Q: A tyrosine sits midway along the strand of Hyphomicrobiaceae CcmA, a cell shape determination protein, that this nanobody is modelled against.

The target is: MREQAFYISADVRIGGSVITDNDVVVAGAVEGRITCRNLRIEPGAVITGDLIADEVDLAGIVRGNVFAHVLYLRSSCQVFGDIFHE

The starting nanobody is: QVQLVESGGGSVQAGGSLRLSCAASGSTSSLALMGWFRQAPGKEREGVAALLKVINRTYYADSVKGRFTVSLDNAKNTVYLQMNSLKPEDTALYYCAANDVVTLGRPLFDNIDYWGQGTQVTVSA

Structure prediction before any mutation:
Amino acid sequence: MREQAFYISADVRIGGSVITDNDVVVAGAVEGRITCRNLRIEPGAVITGDLIADEVDLAGIVRGNVFAHVLYLRSSCQVFGDIFHE
Amino acid sequence: QVQLVESGGGSVQAGGSLRLSCAASGSTSSLALMGWFRQAPGKEREGVAALLKVINRTYYADSVKGRFTVSLDNAKNTVYLQMNSLKPEDTALYYCAANDVVTLGRPLFDNIDYWGQGTQVTVSA
Repeated sequence: MREQAFYISADVRIGGSVITDNDVVVAGAVEGRITCRNLRIEPGAVITGDLIADEVDLAGIVRGNVFAHVLYLRSSCQVFGDIFHE
Repeated sequence: QVQLVESGGGSVQAGGSLRLSCAASGSTSSLALMGWFRQAPGKEREGVAALLKVINRTYYADSVKGRFTVSLDNAKNTVYLQMNSLKPEDTALYYCAANDVVTLGRPLFDNIDYWGQGTQVTVSA
């Protein structure tokens, strides 16, 4: 079986939570919580809400808290909230 | 592509001070971290101090806390290491280092992207 990432393209705006056991890539906007396995927030993406994942690769904007075991912070990112890692 | 050039090394007596400089050139806007490593003869290379630019935080190894200060001049793309109260144990080749990403939840200094050629610091008793 092959796992596929859930892709939220740049022209997409989601109001609500994203919940999956798989990977998520966000290039657009999400107003709500994201809970997933591996999460990538691309440059230009804007999240308003909390991020909960095993790993977060952050290149966009987050207005909320980030909960991850491993967090990669790219030079383009902005976090308006707290970061919690193990 | 980033190039790092260190300067400011030299010889000093114990208790003295030195200031190391690392000028960065190239695609420096992509850098999330700049810092300093050192390697003494016969020892493994160790992280000394770092400036986590993306989250505006600093890191210091326990052996240098209170004695060393890392700082950045954004206009010159230059990171500094002010070394005070130097000890013979600080004798080493000091390297400037930089990464495109800050990693939290793993050792900070894994997988360094860019290295300088190093500058020698010698502290005599």

How do they meet?

A: All structures and outcomes here are computed predictions, not measurements. Numbering runs sequentially along each chain, without an antibody scheme. The binder's CDR3 lies along the target strand carrying that tyrosine, Y72, making backbone hydrogen bonds to L71 and L73. CDR2 rests on target L73 and S75, and CDR1 reaches S75.

Q: Binder T103 packs against target Y72, while G105 grazes H69, V70 and H85. Would you expect T103L with G105N to destabilise the complex?

A: Yes, it is likely destabilised severely, so the starting design remains the incumbent. The mutant has no reliable docked position. A side chain at 105 may crowd the target, though leucine could also be responsible.

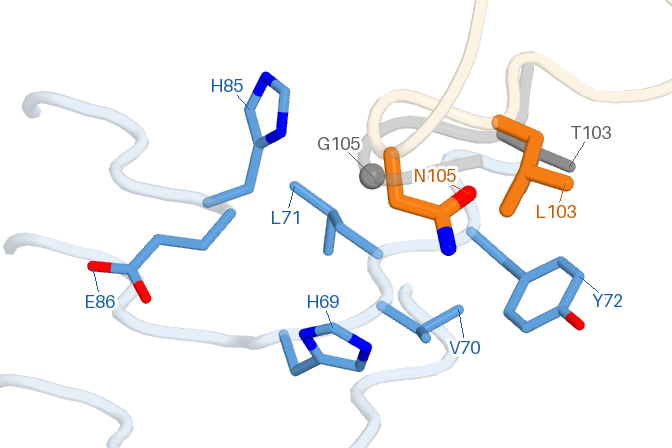
G105N and T103L near target V70, Y72 and H85, with old side chains gray, new ones orange and target residues blue. These views use one predicted model apiece and draw its polar contacts as dashes; the text goes by what most predictions agree on, which may be fewer bonds.

Q: Binder S30 makes a backbone hydrogen bond to target S75, and T103 lies on Y72. Is S30G with T103V worth it?

A: Probably, yes. A gain in binding is predicted, and this becomes the incumbent. G30 only brushes S75, while V103 stays on Y72. Valine keeps threonine's branched shape but replaces its hydroxyl with a methyl, which may suit the aromatic ring better.

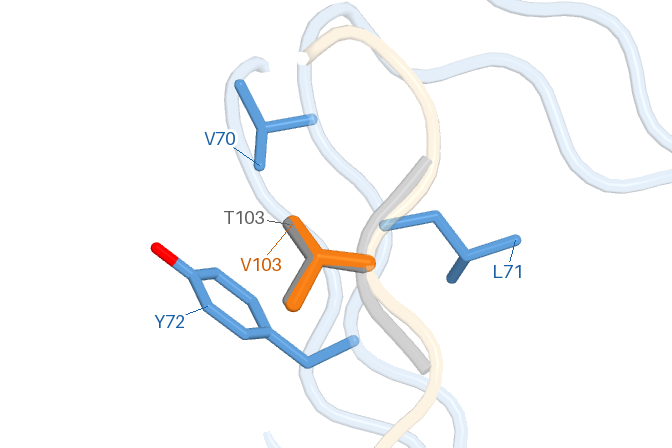
T103V beside target V70, L71 and Y72.

Q: Binder S29 and G30 skim target S75, V54 packs on L73 and S75, and G105's backbone now hydrogen-bonds to H85. S29A, G30R, V54N and G105I: good idea or bad for binding?

A: Bad; predicted binding drops sharply, and no convincing complex forms. Asparagine puts a polar group against target L73 and isoleucine adds bulk at 105, but the four edits cannot be separated.

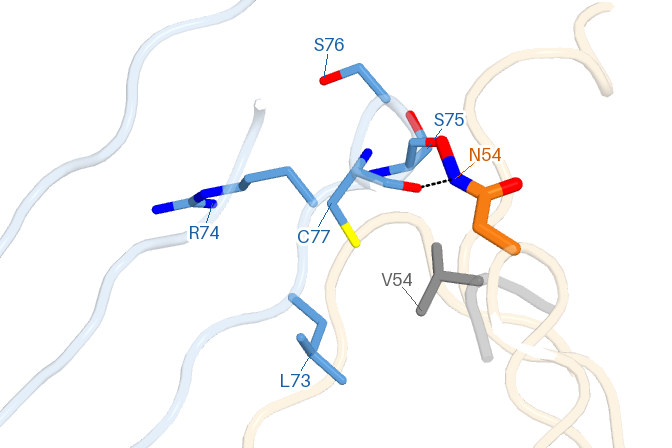
V54N near target L73, R74 and S75.

Q: Neither binder N99 nor L108 keeps steady contact with the target. Does N99A with L108I improve binding?

A: Yes, an improvement is predicted, and both edits join the incumbent. Neither new residue holds a contact either, so the interface doesn't explain the gain. An effect on CDR3's shape is possible.

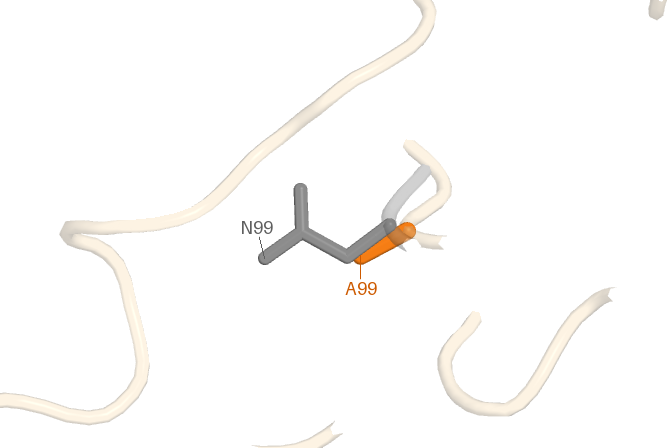
N99A, with no target residue close enough to draw.

Q: Binder V103 rests on target Y72, and R106 packs on V70 and hydrogen-bonds to Y72. How does V103N with R106Y compare with the incumbent in affinity?

A: It is predicted to fall far short, with no dependable binding mode. Losing valine's nonpolar surface, arginine's flexible, charged reach, or both, could undo the hold around Y72.

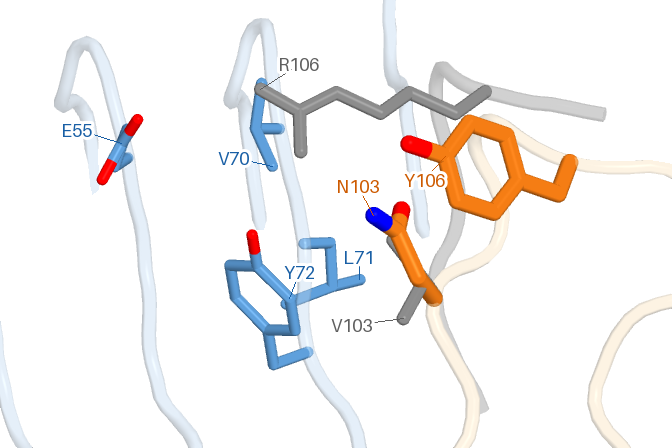
V103N and R106Y near target E55, V70 and Y72.

Q: Binder L104 bonds backbone to backbone with target L71 and packs among L71, L73, I83 and H85. G30 grazes S75, V54 meets L73 and S75, and V103 meets Y72. What's the verdict on G30T, V54M, V103L and L104T?

A: Unfavourable, with much weaker predicted binding and no settled placement. Threonine is shorter and more polar than leucine and may fill that largely hydrophobic patch poorly, although the other edits could contribute.

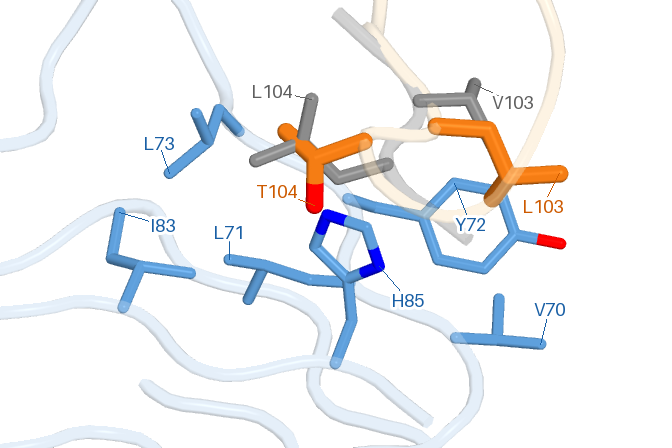
L104T and V103L near target L71, Y72, L73, I83 and H85.

Q: Binder R57 has no lasting target contact, and V103 lies against Y72. Would you expect R57S with V103T to destabilise the complex?

A: Yes, it is likely destabilised. S57 stays clear of the target and T103 still packs on Y72. This reverses an edit from an earlier gain, which suggests that valine's extra methyl helps, though R57S comes along too.

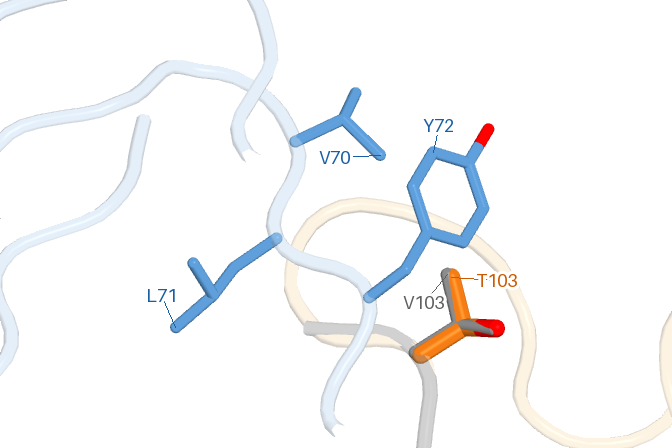
V103T beside target V70, L71 and Y72.

Q: Binder L31 just brushes target S75, and V103 covers Y72. Is L31F with V103S worth it?

A: Probably not; binding is predicted to fall steeply. F31 still skims S75 and S103 still meets Y72. Binder G30, A32 and D100 gain contacts with S75, but V102 stops packing on L73 and R106 on V70. The extra S75 contacts apparently cannot offset a looser CDR3.

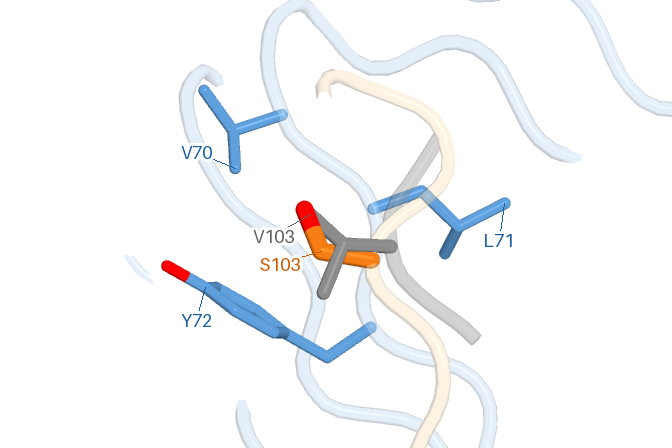
V103S beside target V70, L71 and Y72.

Q: Binder G30 lightly touches target S75, as G105 does H69 and H85. G30L with G105L: good idea or bad?

A: Bad; predicted binding drops a long way, leaving no credible docking. Every replacement of G105 so far accompanies this result, always with other edits. The loop may need glycine's small size or backbone freedom there.

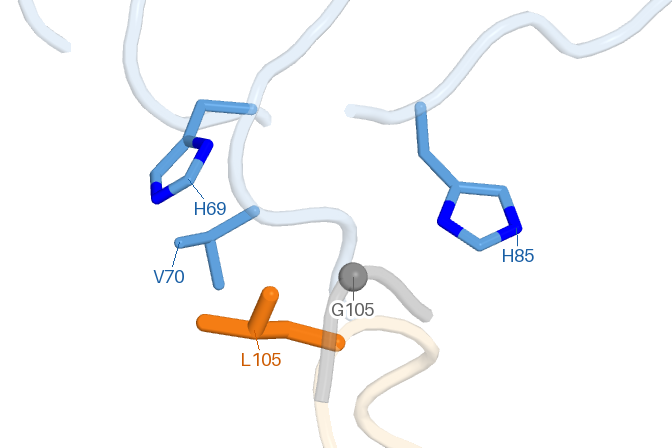
G105L near target H69, V70 and H85.

Q: Binder V54 and I55 share target L73, with V54 also on S75. L104 sits among L71, L73, I83 and H85, and R106 meets V70 and Y72. Do V54L, I55M, L104Y and R106W improve binding?

A: No, a large regression is predicted, and the binder's position becomes uncertain. Two big aromatic rings may overcrowd the CDR3 interface, but the CDR2 edits cannot be cleared.

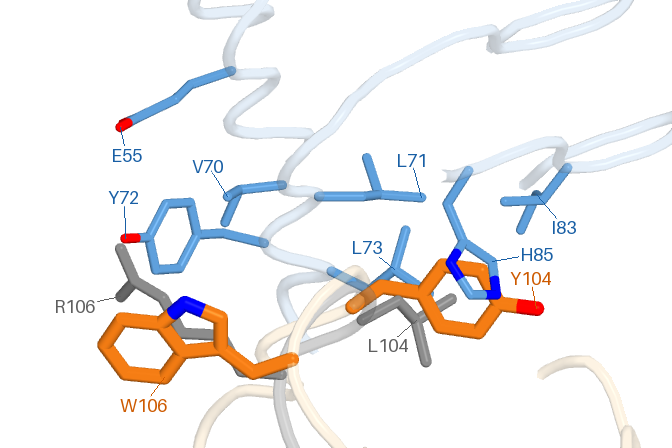
L104Y and R106W near target V70, L71, Y72, L73, I83 and H85.

Q: Binder G30 skims target S75, and V103 packs on Y72. How does G30S with V103P compare with the incumbent?

A: Its predicted affinity falls far short. Binder S29 and S30 make backbone hydrogen bonds to S75 and P103 still touches Y72, but I55 and V102 lose their packing on L73. Proline restricts the backbone, plausibly distorting the stretch that pairs with the target strand.

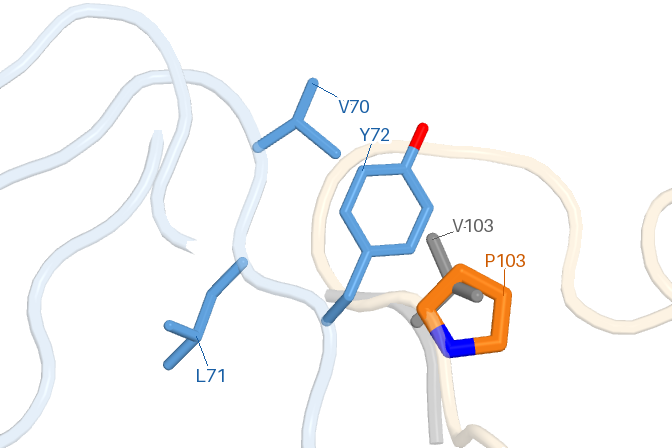
V103P beside target V70, L71 and Y72.

Q: Binder L31 grazes target S75, while V102 both packs on L73 and bonds to its backbone. What's the verdict on L31N with V102A?

A: Neutral. Predicted binding is about unchanged, and the incumbent stays. N31 still grazes S75, and A102 gives up the packing but keeps the hydrogen bond. The backbone at 102 seems to matter more than valine's side chain.

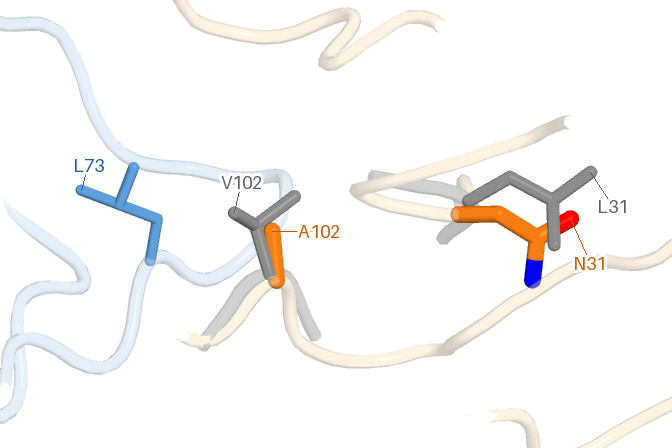
V102A and L31N with target L73.

Q: Binder G30 brushes target S75, and L104 bonds to L71 while packing on L71, L73, I83 and H85. Would you expect G30E with L104I to destabilise the complex?

A: Yes, it is likely destabilised greatly. E30 gains a backbone hydrogen bond to S75, where binder A32 now packs too. I104 keeps its other contacts but loses I83, while V102 slips off L73 and R106 off V70. Isoleucine branches closer to the backbone and may lack leucine's reach, though G30E could share the blame.

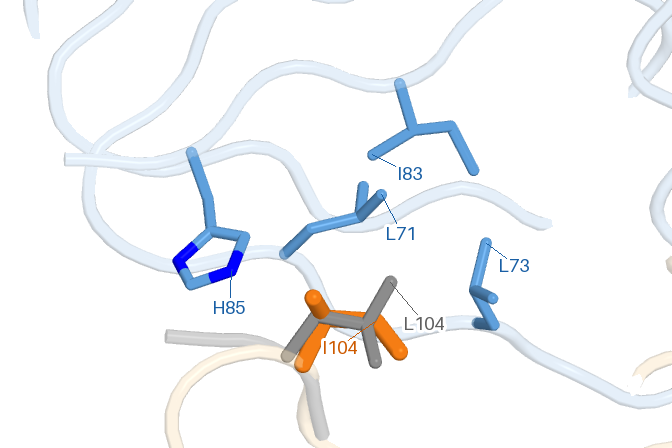
L104I near target L71, L73, I83 and H85.

Q: Binder S29 skims target S75, V102 packs on and bonds to L73, and R57 and P107 make no steady contact. Are S29D, R57S, V102N and P107D worth it?

A: Probably, yes. Binding is predicted to rise, and all four enter the incumbent. N102 keeps the backbone bond without the packing, D29 still skims S75, and S57 and D107 hold no contact. Binder N111 gains Y72, while I55 stops packing on L73 and L104 on L71. These shifts don't clearly explain the gain, and no single edit can be credited. R57S's presence does make V103T the likelier cause of that earlier loss.

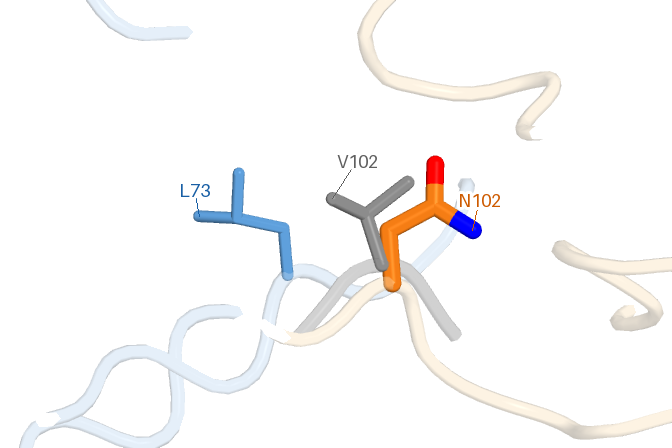
V102N beside target L73.

Q: Binder V54 rests on target L73 and S75, and N102 bonds to L73's backbone. V54L with N102Y: good idea or bad?

A: Bad; predicted binding drops heavily, with no trustworthy arrangement of the pair. Both edits add bulk next to L73, where room may be limited.

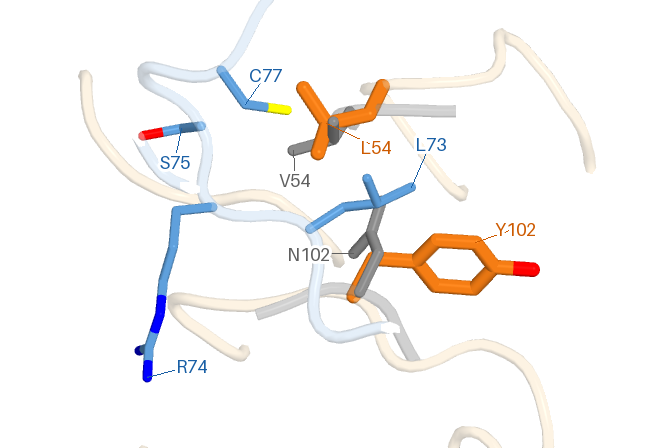
V54L and N102Y near target L73, R74 and S75.

Q: Binder D100 lightly touches target L73 and R74, and N102 holds the backbone bond to L73. Does D100N with N102R improve binding?

A: No, a large regression is predicted, again without a well-defined complex. The edits remove a negative charge and add a positive one near target R74, which may be repulsive. Arginine may also simply be too long at 102.

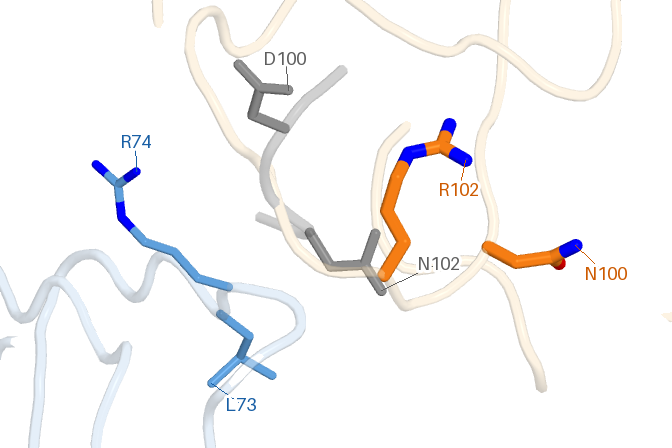
N102R and D100N near target L73 and R74.

Q: Which design comes out best overall?

A: The incumbent carrying S29D, S30G, R57S, N99A, V102N, T103V, P107D and L108I. It is predicted to bind far better than the start, with a confidently modelled interface.

Its sequence is: QVQLVESGGGSVQAGGSLRLSCAASGSTDGLALMGWFRQAPGKEREGVAALLKVINSTYYADSVKGRFTVSLDNAKNTVYLQMNSLKPEDTALYYCAAADVNVLGRDIFDNIDYWGQGTQVTVSA

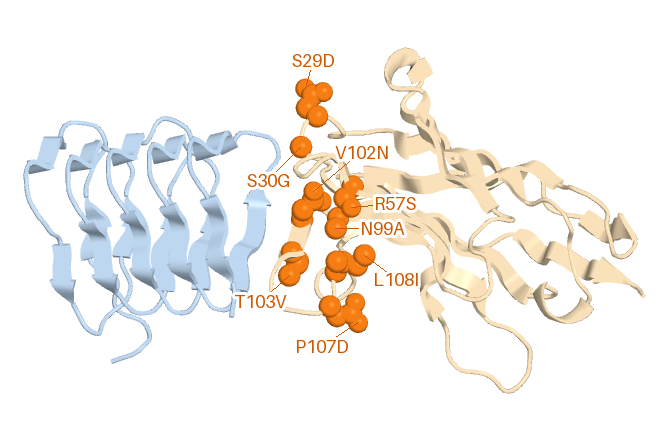
The final complex, target pale blue and binder pale orange, with side chains that differ from the start as orange spheres.

Q: What does this target want from a binder?

A: The predictions favour a CDR3 paired with the target strand, through backbone bonds from binder 102 to L73 and from 104 to L71. Position 102 accepts modest side chains, whether valine, alanine or asparagine. Position 103 favours small, branched, nonpolar valine against target Y72, which binder V101, R106 and N111 also contact. Leucine at 104 reaches target L73, I83 and H85, and glycine at 105 lets the backbone bond to H85. Arginine at 106 spans target V70 and Y72, and compact V54 covers L73 and S75.

The predictions disfavour polar residues or proline at 103, added bulk at 54, 102, 103 or 105, aromatics at 104 or 106, more positive charge near target R74, and trading CDR3 packing for contacts with S75. Every mutant combines edits, so these preferences are inferred from patterns across them.